Scientist: One asparagine stands out on this target, a DUF4817 domain-containing protein from aphids (Aphididae). It sits in a helix, and the starting antibody Fv gathers much of its CDR-H3 around it.

Target: MNNSEKVELILIFGECNRSAQQSARVYADRYPDKFHPPHNYVCRLLRGLNVNGQFPSDQNQRRQPRPNNFDED

Starting Fv: VH: EVQLVESGGGLVQPGGSLRLSCAASGFIFSLFFMHWVRQAPGKGLEWVASIEVRYGNTYYADSVKGRFTISADTSKNTAYLQMNSLRAEDTAVYYCARGTVLGYGGETLYYWGQGTLVTVSS VL: DIQMTQSPSSLSASVGDRVTITCRASQSISSDLAWYQQKPGKAPKLLIYSASTLFSGVPSRFSGSRSGTDFTLTISSLQPEDFATYYCQQGYSYPLTFGQGTKVEIK

Structure prediction before any mutation:
């Protein structure tokens, strides 16, 4: 994802009552034609921003989609 | 690299006013909490005020409520602490600190400026 | 308001010693506790956040742990550069609060 897409995802996190699971869902709904990252990608972005003030590298491979949705929001 | 630079400290008489500035760089300023923490000479750390920059939510220690105002200007990447009705017990080094992104996790002061000294004395 | 009671207020230790500093919260704060190091005339620096997560660039001889409302900072083998004052801080709720500090001095 480019930095503009990462910022949009983080802003959705703020809208979604600080829920990474909801923000991943809302992003997928708003941008059906873009790549849809899992919720742990959202957490990795937020941790990278906390620690370094910058988005972390996208070098890591994504895991397959979660088998169950545990979104309790 | 995250950098924070405080300015605006100095000597002021009781009842006077000062405005502290915290110039920030190395992060998306609008997405973070910003904080002021003070340390009186020879004493421990005391949290003073916080702002959630994007939404304008502000928080104050009881010791400064009604006298101090935290604010932020996203066009200048700068947080401010307006200090009015200053008292001798406000004498301290004032640090600004960058907090969490959008409140993710327990609130934590990840990066600190060098501090600016405020002395309130007749 | 959540009070953070830090102990001891000071200690003397030798290079190579294991040093343990404790901090107790007056109520549950989850794992929302940070540890800071401050040297004279300098700003504090973050060591540990989320009770046990080591901040970037901090030496691995520093560690944090939690048991209920009791939190511990441990320095496994004290180095000359570790003589400083240490503070805990809860980030669970406003007002944010610090322990009173622990000064670690050379013996």
């Amino acid at each position: 994802m480019n930095n503009s897409e990462k910022v949009e995802l983080i802003l959705i996190f703020g809208e979604c009552n600080r829920s990474a699971q909801q923000s991943a869902r809302v992003y997928a709904d708003r941008y059906p034609d873009k790549f849809h990252p899992p919720h742990n990608y959202v957490c990795r972005l937020l941790r990278g921003l906390n620690v370094n003030g910058q988005f972390p590298s996208d070098q890591n491979q994504r895991r397959q989609p979660r088998p169950n949705n545990f979104d309790e929001d | 690299e995250v950098q924070l630079v405080e300015s605006g400290g100095g000597l002021v008489q009781p009842g006077g006013s000062l405005r502290l500035s915290c110039a920030a760089s190395g992060f998306i300023f609008s997405l973070f909490f910003m904080h002021w923490v003070r340390q009186a000479p020879g004493k421990g750390l005391e949290w003073v005020a916080s702002i959630e920059v994007r939404y304008g939510n502000t928080y104050y220690a009881d010791s400064v409520k009604g006298r101090f105002t935290i604010s932020a200007d996203t066009s200048k990447n700068t947080a401010y602490l307006q200090m009015n009705s200053l008292r001798a017990e406000d004498t301290a080094v004032y640090y600004c600190a960058r907090g969490t992104v959008l409140g993710y996790g327990g609130e934590t002061l990840y990066y600190w400026g060098q501090g600016t000294l405020v002395t309130v004395s007749s | 308001d959540i009070q953070m009671t830090q102990s001891p207020s000071s200690l003397s230790a030798s290079v190579g010693d294991r040093v343990t500093i404790t901090c107790r919260a007056s109520q549950s704060i989850s794992s929302d506790l940070a540890w800071y190091q401050q040297k004279p005339g300098k700003a504090p620096k973050l060591l540990i956040y989320s009770a046990s997560t080591l901040f970037s660039g901090v030496p691995s001889r520093f560690s944090g742990s939690r048991s209920g409302t009791d939190f511990t900072l441990t320095i496994s083998s004290l180095q000359p550069e570790d003589f400083a004052t240490y503070y805990c801080q809860q980030g669970y709720s406003y007002p944010l609060t610090f322990g009173q500090g622990t000064k670690v001095e050379i013996k």

What holds the two together?

Colleague: The structures and binding effects here are all predicted by a model, and none is an experimental result. Numbering is sequential along each chain; antibody residues carry VH or VL, and all others are the target's.

Your asparagine is Asn50. The backbones of VH Val101 and VH Tyr104 hydrogen-bond to it, and VH Arg98 bonds to its backbone. Aromatic rings from both chains surround neighbouring Val51, while VH Glu52 forms a salt bridge with Arg18.

Scientist: What happens with VH Phe32→Arg, VH Tyr104→Gln and VH Tyr110→Lys?

Colleague: VH Phe32 rests on Leu49, VH Tyr104 lies against Phe13, Cys43, Leu46 and Arg47, and VH Tyr110 covers Asn50 and Val51. The variant is expected to be a far weaker binder, with no reliable placement. Trading rings for flexible polar chains probably removes too much packing.

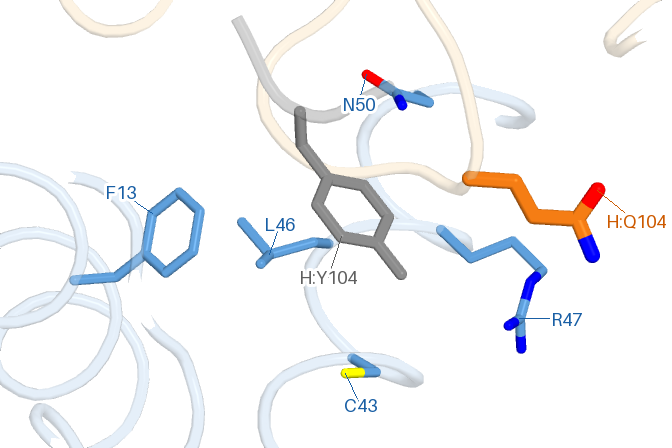
VH Tyr104→Gln overlaid on the earlier pose, with the old side chain gray, the new one orange, and target Phe13, Cys43, Leu46, Arg47 and Asn50 blue. Here and below, any dashes link polar atoms that lie close in one sampled model; the text counts only contacts that most of the models share.

Scientist: And VH Arg54→Tyr, VH Tyr55→Asn and VH Tyr104→Phe?

Colleague: In CDR-H2, VH Arg54 leans on Leu11 and VH Tyr55 grazes Gly14, Glu15 and Arg18; VH Tyr104 occupies the Phe13 patch. The score is about level, so the start remains the current lead. The new CDR-H2 residues make only faint contact, but VH Phe104 keeps the tyrosine's packing and backbone bond, suggesting the hydroxyl is dispensable.

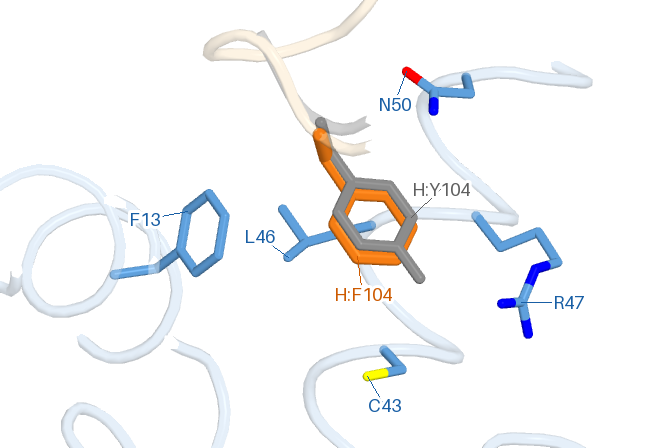
VH Tyr104→Phe among target Phe13, Cys43, Leu46, Arg47 and Asn50.

Scientist: How about VH Tyr55→Phe, VH Tyr110→Gln and VL Tyr49→His?

Colleague: VH Tyr55 skims the Arg18 region, while VH Tyr110 and the framework's VL Tyr49 both press on Val51. This variant is far inferior by the score, and its pose is uncertain. More polar neighbours may shelter the valine poorly.

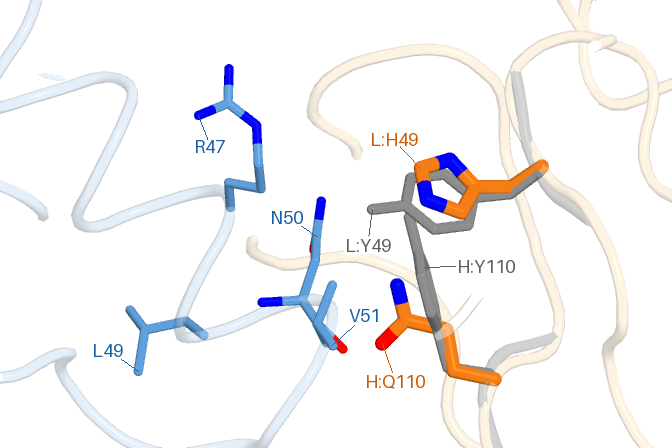
VH Tyr110→Gln and VL Tyr49→His on the earlier pose, near target Arg47, Asn50 and Val51.

Scientist: What of VH Glu52→Asp, VH Tyr55→Asp and VH Tyr110→Leu?

Colleague: VH Glu52 pairs with Arg18, which VH Tyr55 brushes, and VH Tyr110 spans Asn50 and Val51. A much weaker binder is expected, and no dependable complex emerges. The shorter acid may miss the salt bridge, and leucine lacks a ring's broad face.

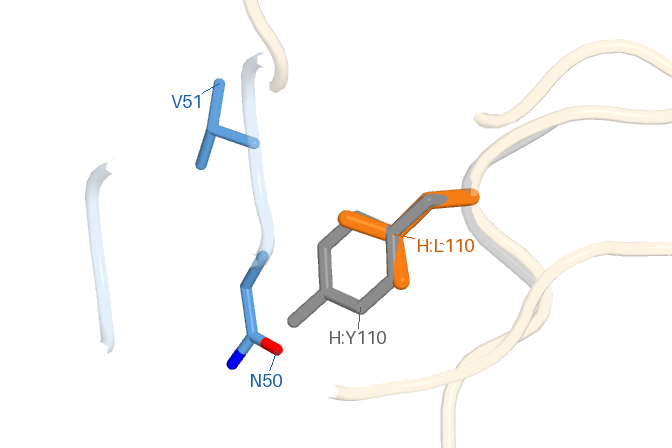
VH Tyr110→Leu on the earlier pose, beside target Asn50 and Val51.

Scientist: Take VH Arg98→Asn with VH Tyr110→Thr.

Colleague: VH Arg98 hydrogen-bonds to the backbones of Leu49 and Asn50, and both original residues lie against Asn50. By the score, the pair is greatly inferior. Its docking is unresolved, but both replacements are plausibly too short to preserve those contacts.

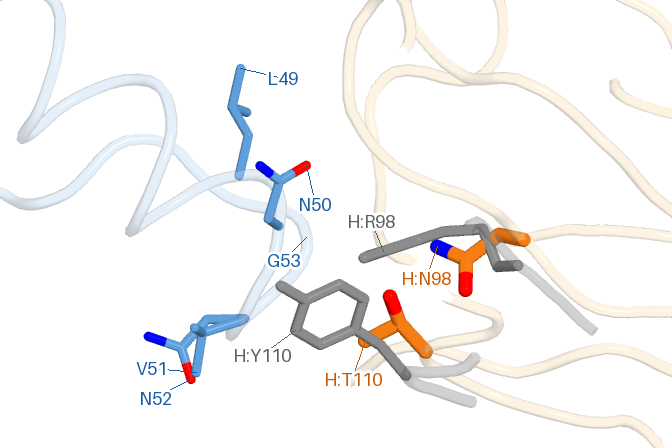
VH Arg98→Asn and VH Tyr110→Thr with the target stretch from Leu49 to Gly53.

Scientist: What about VH Arg54→Lys, VH Tyr110→Glu and VL Phe55→His?

Colleague: VH Arg54 touches Leu11, while VH Tyr110 and VL Phe55, in CDR-L2, flank Val51. The variant is expected to bind far more weakly and cannot be placed with confidence. A carboxylate beside a nonpolar valine could be costly to bury, though that mutation isn't isolated.

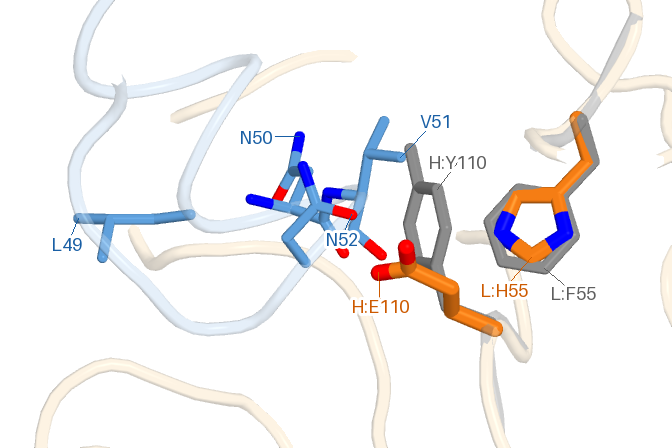
VH Tyr110→Glu and VL Phe55→His on the earlier pose, around target Asn50 and Val51.

Scientist: And VH Tyr104→Ile with VL Phe55→Ile?

Colleague: Those rings meet the Phe13 patch and Val51, respectively. The result is far inferior by the score, with no trustworthy pose. Isoleucine is hydrophobic too, so shape probably matters: its branched chain is a poor copy of a flat ring.

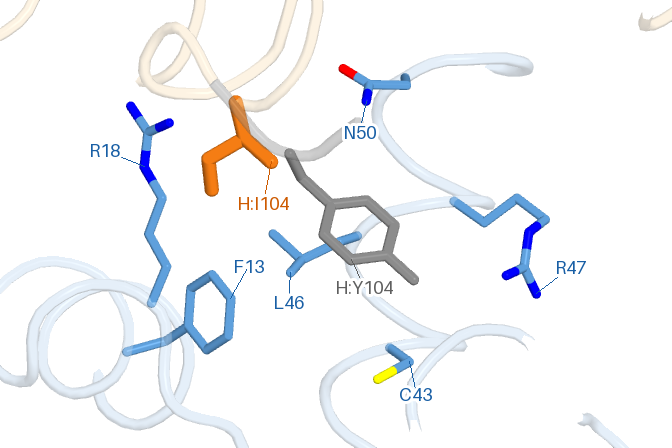
VH Tyr104→Ile with target Phe13, Cys43, Leu46 and Arg47.

Scientist: What do VH Gly26→Thr, VH Phe27→His and VH Arg54→Leu do?

Colleague: In CDR-H1, VH Gly26 grazes Asn52, Gly53 and Gln54, and VH Phe27 rests on Gly53; VH Arg54 meets Leu11. This variant is expected to be a stronger binder and becomes the current lead, carrying all three mutations forward. The new residues touch the target only lightly, but VH Ile28 now packs against target Phe55, and VH Leu31 against Ile10. The gain may therefore come from CDR-H1 settling differently.

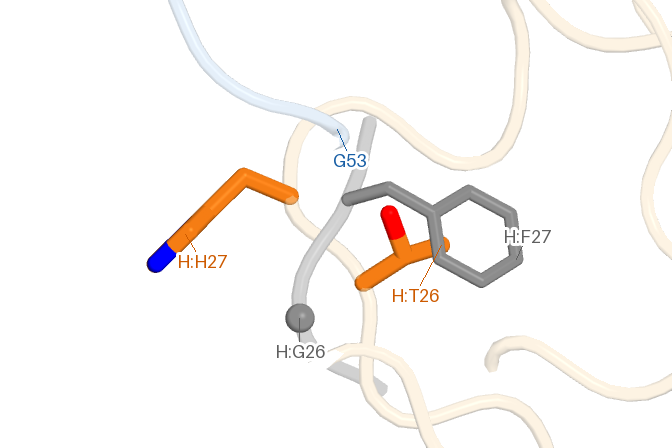
VH Gly26→Thr and VH Phe27→His beside target Gly53.

Scientist: From there, what about VH Ile28→Tyr and VH Arg98→Tyr?

Colleague: VH Ile28 has that contact with target Phe55, and VH Arg98 holds the Leu49 and Asn50 backbones. The score marks this variant as far inferior, and its placement is doubtful. Tyrosine might crowd the first site and cannot readily mimic arginine's hydrogen bonding at the second.

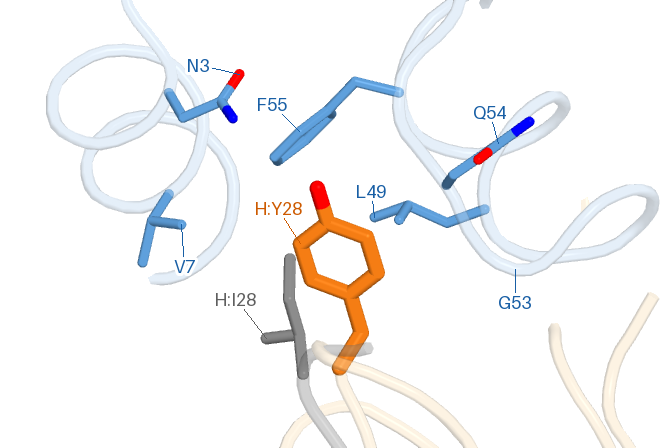
VH Ile28→Tyr on the earlier pose, near target Leu49, Gln54 and Phe55.

Scientist: And VH Arg98→Val with VH Tyr104→Leu?

Colleague: VH Arg98 makes those same backbone bonds, and VH Tyr104 sits against Phe13, Cys43 and Leu46. Expected binding is much weaker, with no settled pose. Valine's side chain cannot donate hydrogen bonds and leucine is not flat, so either could be responsible.

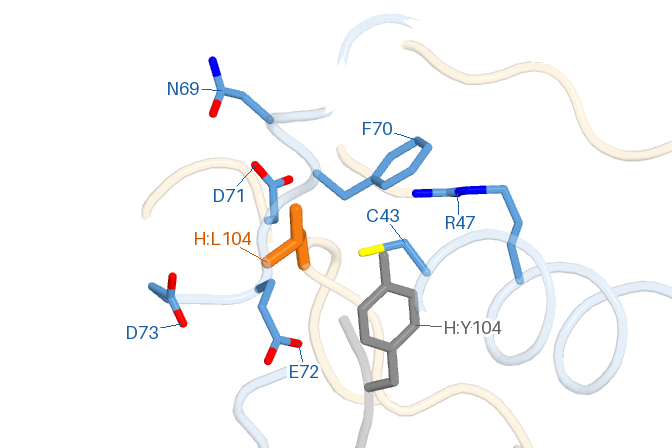
VH Tyr104→Leu on the earlier pose, with target Cys43, Arg47 and Asn69 through Asp73.

Scientist: How does VH Tyr111→Met with VL Phe55→Leu fare?

Colleague: Both rings contact Val51, and VH Tyr111 also hydrogen-bonds to its backbone. The variant is superior by the score, so both mutations enter the current lead. VL Leu55 still meets Val51, while VH Met111 has no stable contact.

Elsewhere, VH Val2 gains packing on Gly53 and Gln54, and VH Thr26 bonds to the Gly53 backbone. VH Phe32 leaves Leu49, and VH Arg98 gives up its Leu49 bond and Asn50 packing. Less bulk near Val51 perhaps lets the antibody settle toward the Gly53 loop.

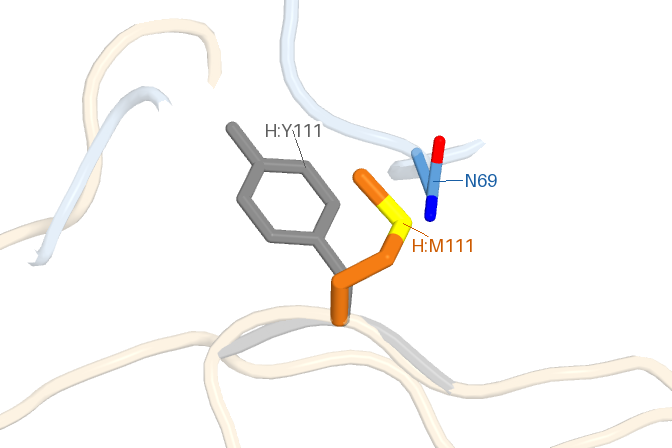
VH Tyr111→Met near target Asn69, with the old binder overlaid on the new pose.

Scientist: What about VH Leu54→Tyr and VH Tyr110→Leu?

Colleague: VH Leu54 just reaches Leu11, and VH Tyr110 covers Asn50 and Val51. This is expected to be a far weaker binder. VH Tyr54 and VH Leu31 gain packing on Leu11, but VH Leu110 keeps only Asn50, VH Arg98 loses a backbone bond to Val51, and VH Leu102 leaves Phe13. Since VH Tyr54 also appears in the earlier neutral variant, losing the VH Tyr110 ring is the likelier cause.

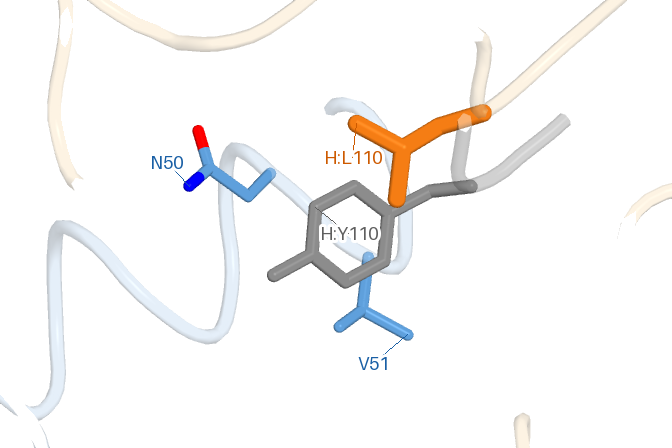
VH Tyr110→Leu beside target Asn50 and Val51.

Scientist: And VH Phe32→Tyr with VL Leu55→Val?

Colleague: VH Phe32 now rests on Gly53, and VL Leu55 on Val51. The pair is far inferior by the score and has no convincing pose. The added hydroxyl may not fit, or valine may fall short of Val51.

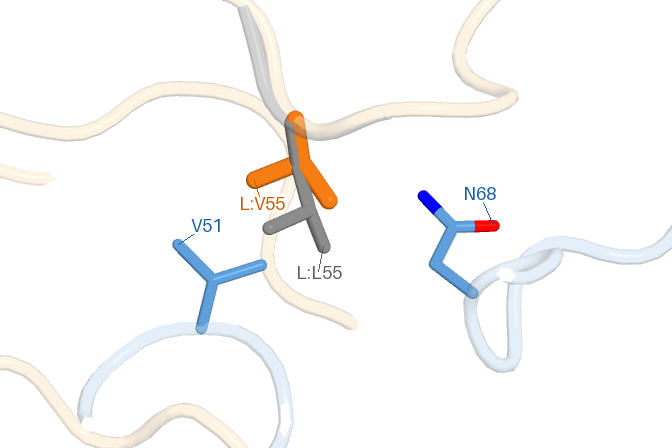
VL Leu55→Val on the earlier pose, with target Val51 and Asn68.

Scientist: Consider VH Tyr55→Leu and VL Tyr49→Asn.

Colleague: VH Tyr55 brushes Leu11, Gly14, Glu15 and Arg18; VL Tyr49 hydrogen-bonds to Arg47 and lies against Val51. A weaker binder is expected, so the current lead stands. Neither replacement holds a steady contact, perhaps because both have less reach than a ring.

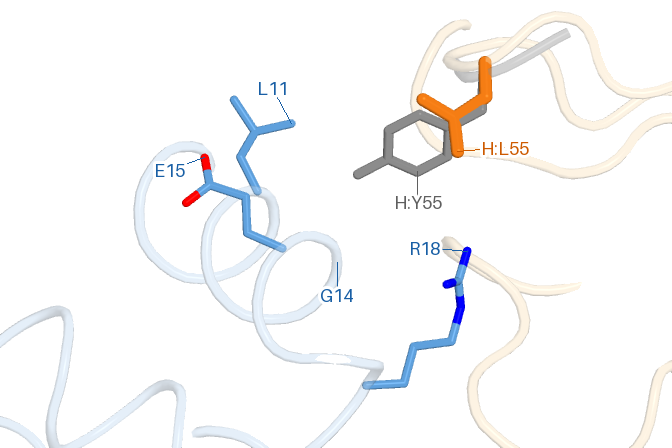
VH Tyr55→Leu with target Leu11, Gly14, Glu15 and Arg18.

Scientist: What happens with VH Phe32→Asp, VH Tyr55→Trp and VH Arg98→Lys?

Colleague: VH Phe32 and VH Arg98 touch Gly53, the arginine also bonds to the Asn50 and Val51 backbones, and VH Tyr55 skims the Arg18 region. The variant is greatly inferior by the score. It docks differently: VH Trp55 lies against Phe13, Arg18 and Leu46, VH Asp32 grazes Arg47, and VH Lys98 finds no lasting partner. The tryptophan's packing apparently cannot make up for the lost contacts.

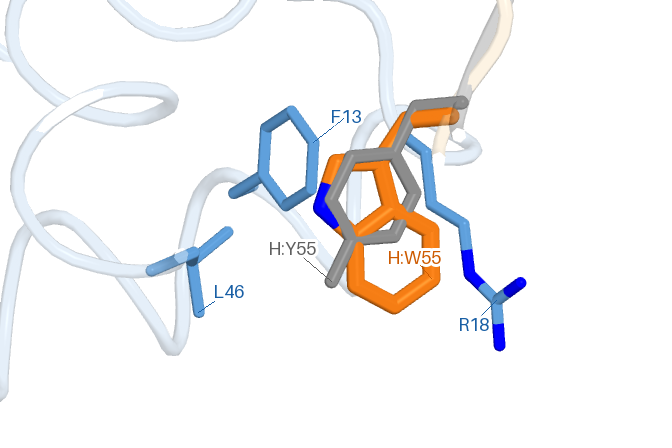
VH Tyr55→Trp with target Phe13, Arg18 and Leu46, the old binder overlaid on the new pose.

Scientist: How about VH Ile28→Leu, VL Tyr49→His and VL Thr53→Ser?

Colleague: VH Ile28 contacts target Leu49, Gln54 and Phe55, VL Tyr49 meets Arg47 and Val51, and VL Thr53 brushes Arg47. Expected binding is essentially unchanged, and the current lead stays. VH Leu28 keeps Gln54 and Phe55, VL His49 only grazes Val51, VL Ser53 has no steady contact, and VH Val2 leaves Gln54. The hydrogen bond to Arg47 thus seems inessential.

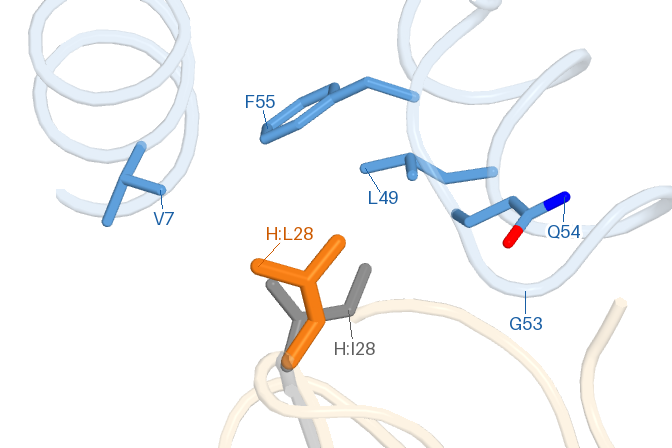
VH Ile28→Leu near target Leu49, Gln54 and Phe55.

Scientist: And VH Leu31→Ile, VH Tyr55→Asp and VH Val101→Ile?

Colleague: VH Leu31 touches Ile10, VH Tyr55 skims Glu15 and its neighbours, and VH Val101 nestles against Leu46 and Leu49. The variant is expected to be a much weaker binder, with no clear pose. Isoleucine could misfit either site, or aspartate could repel Glu15.

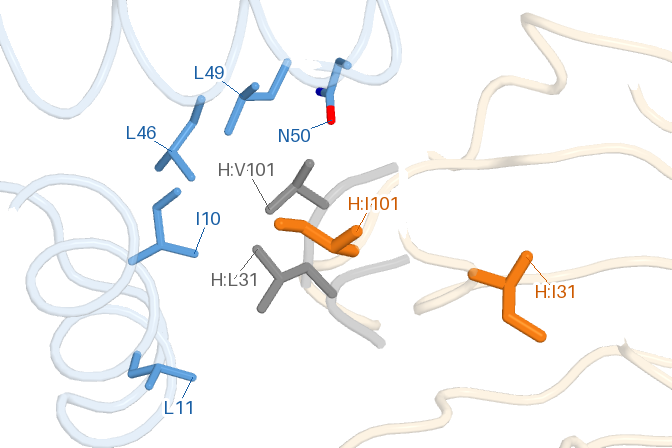
VH Val101→Ile and VH Leu31→Ile on the earlier pose, with target Ile10, Leu46 and Leu49.

Scientist: Which design comes out best overall?

Colleague: The current lead, with VH Gly26→Thr, VH Phe27→His, VH Arg54→Leu, VH Tyr111→Met and VL Phe55→Leu. It is expected to be a far stronger binder than the start, and its interface is confidently predicted.

Final Fv: VH: EVQLVESGGGLVQPGGSLRLSCAASTHIFSLFFMHWVRQAPGKGLEWVASIEVLYGNTYYADSVKGRFTISADTSKNTAYLQMNSLRAEDTAVYYCARGTVLGYGGETLYMWGQGTLVTVSS VL: DIQMTQSPSSLSASVGDRVTITCRASQSISSDLAWYQQKPGKAPKLLIYSASTLLSGVPSRFSGSRSGTDFTLTISSLQPEDFATYYCQQGYSYPLTFGQGTKVEIK

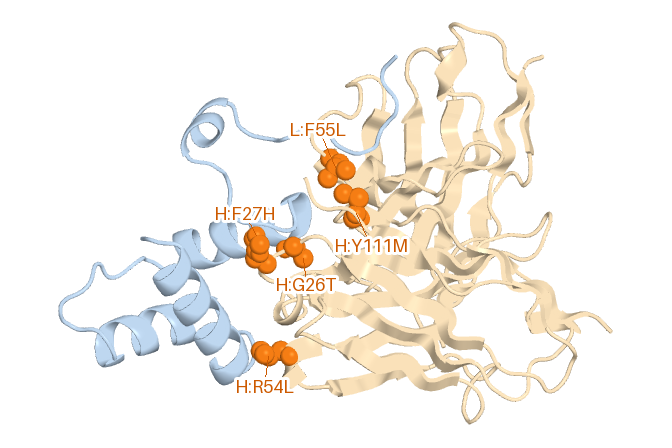
The whole final complex, with the target pale blue, the binder pale orange and side chains that differ from the start as orange spheres.

Scientist: So what does this target want from a binder?

Colleague: The mutations come in groups, so individual preferences are inferences. The predictions favor an aromatic ring, tyrosine or phenylalanine, at VH 104 against the Phe13 patch, tyrosine at VH 110 over Asn50 and Val51, and arginine at VH 98 to bond with the target backbone. The best design also keeps nonpolar VH Val101 and VH Leu102 against the helices, and acidic VH Glu52 opposite Arg18.

Around that core, they favor aliphatic side chains at VH 28 and VH 31, threonine at VH 26 and phenylalanine at VH 32 by Gly53, and leucine at VL 55 against Val51. VH 54 is more permissive, and VH 111 need not be aromatic. They disfavor nonaromatic replacements at VH 104 or VH 110, even hydrophobic ones, along with variants that give up VH Arg98 or put a charge at VH 32 or aspartate at VH 55.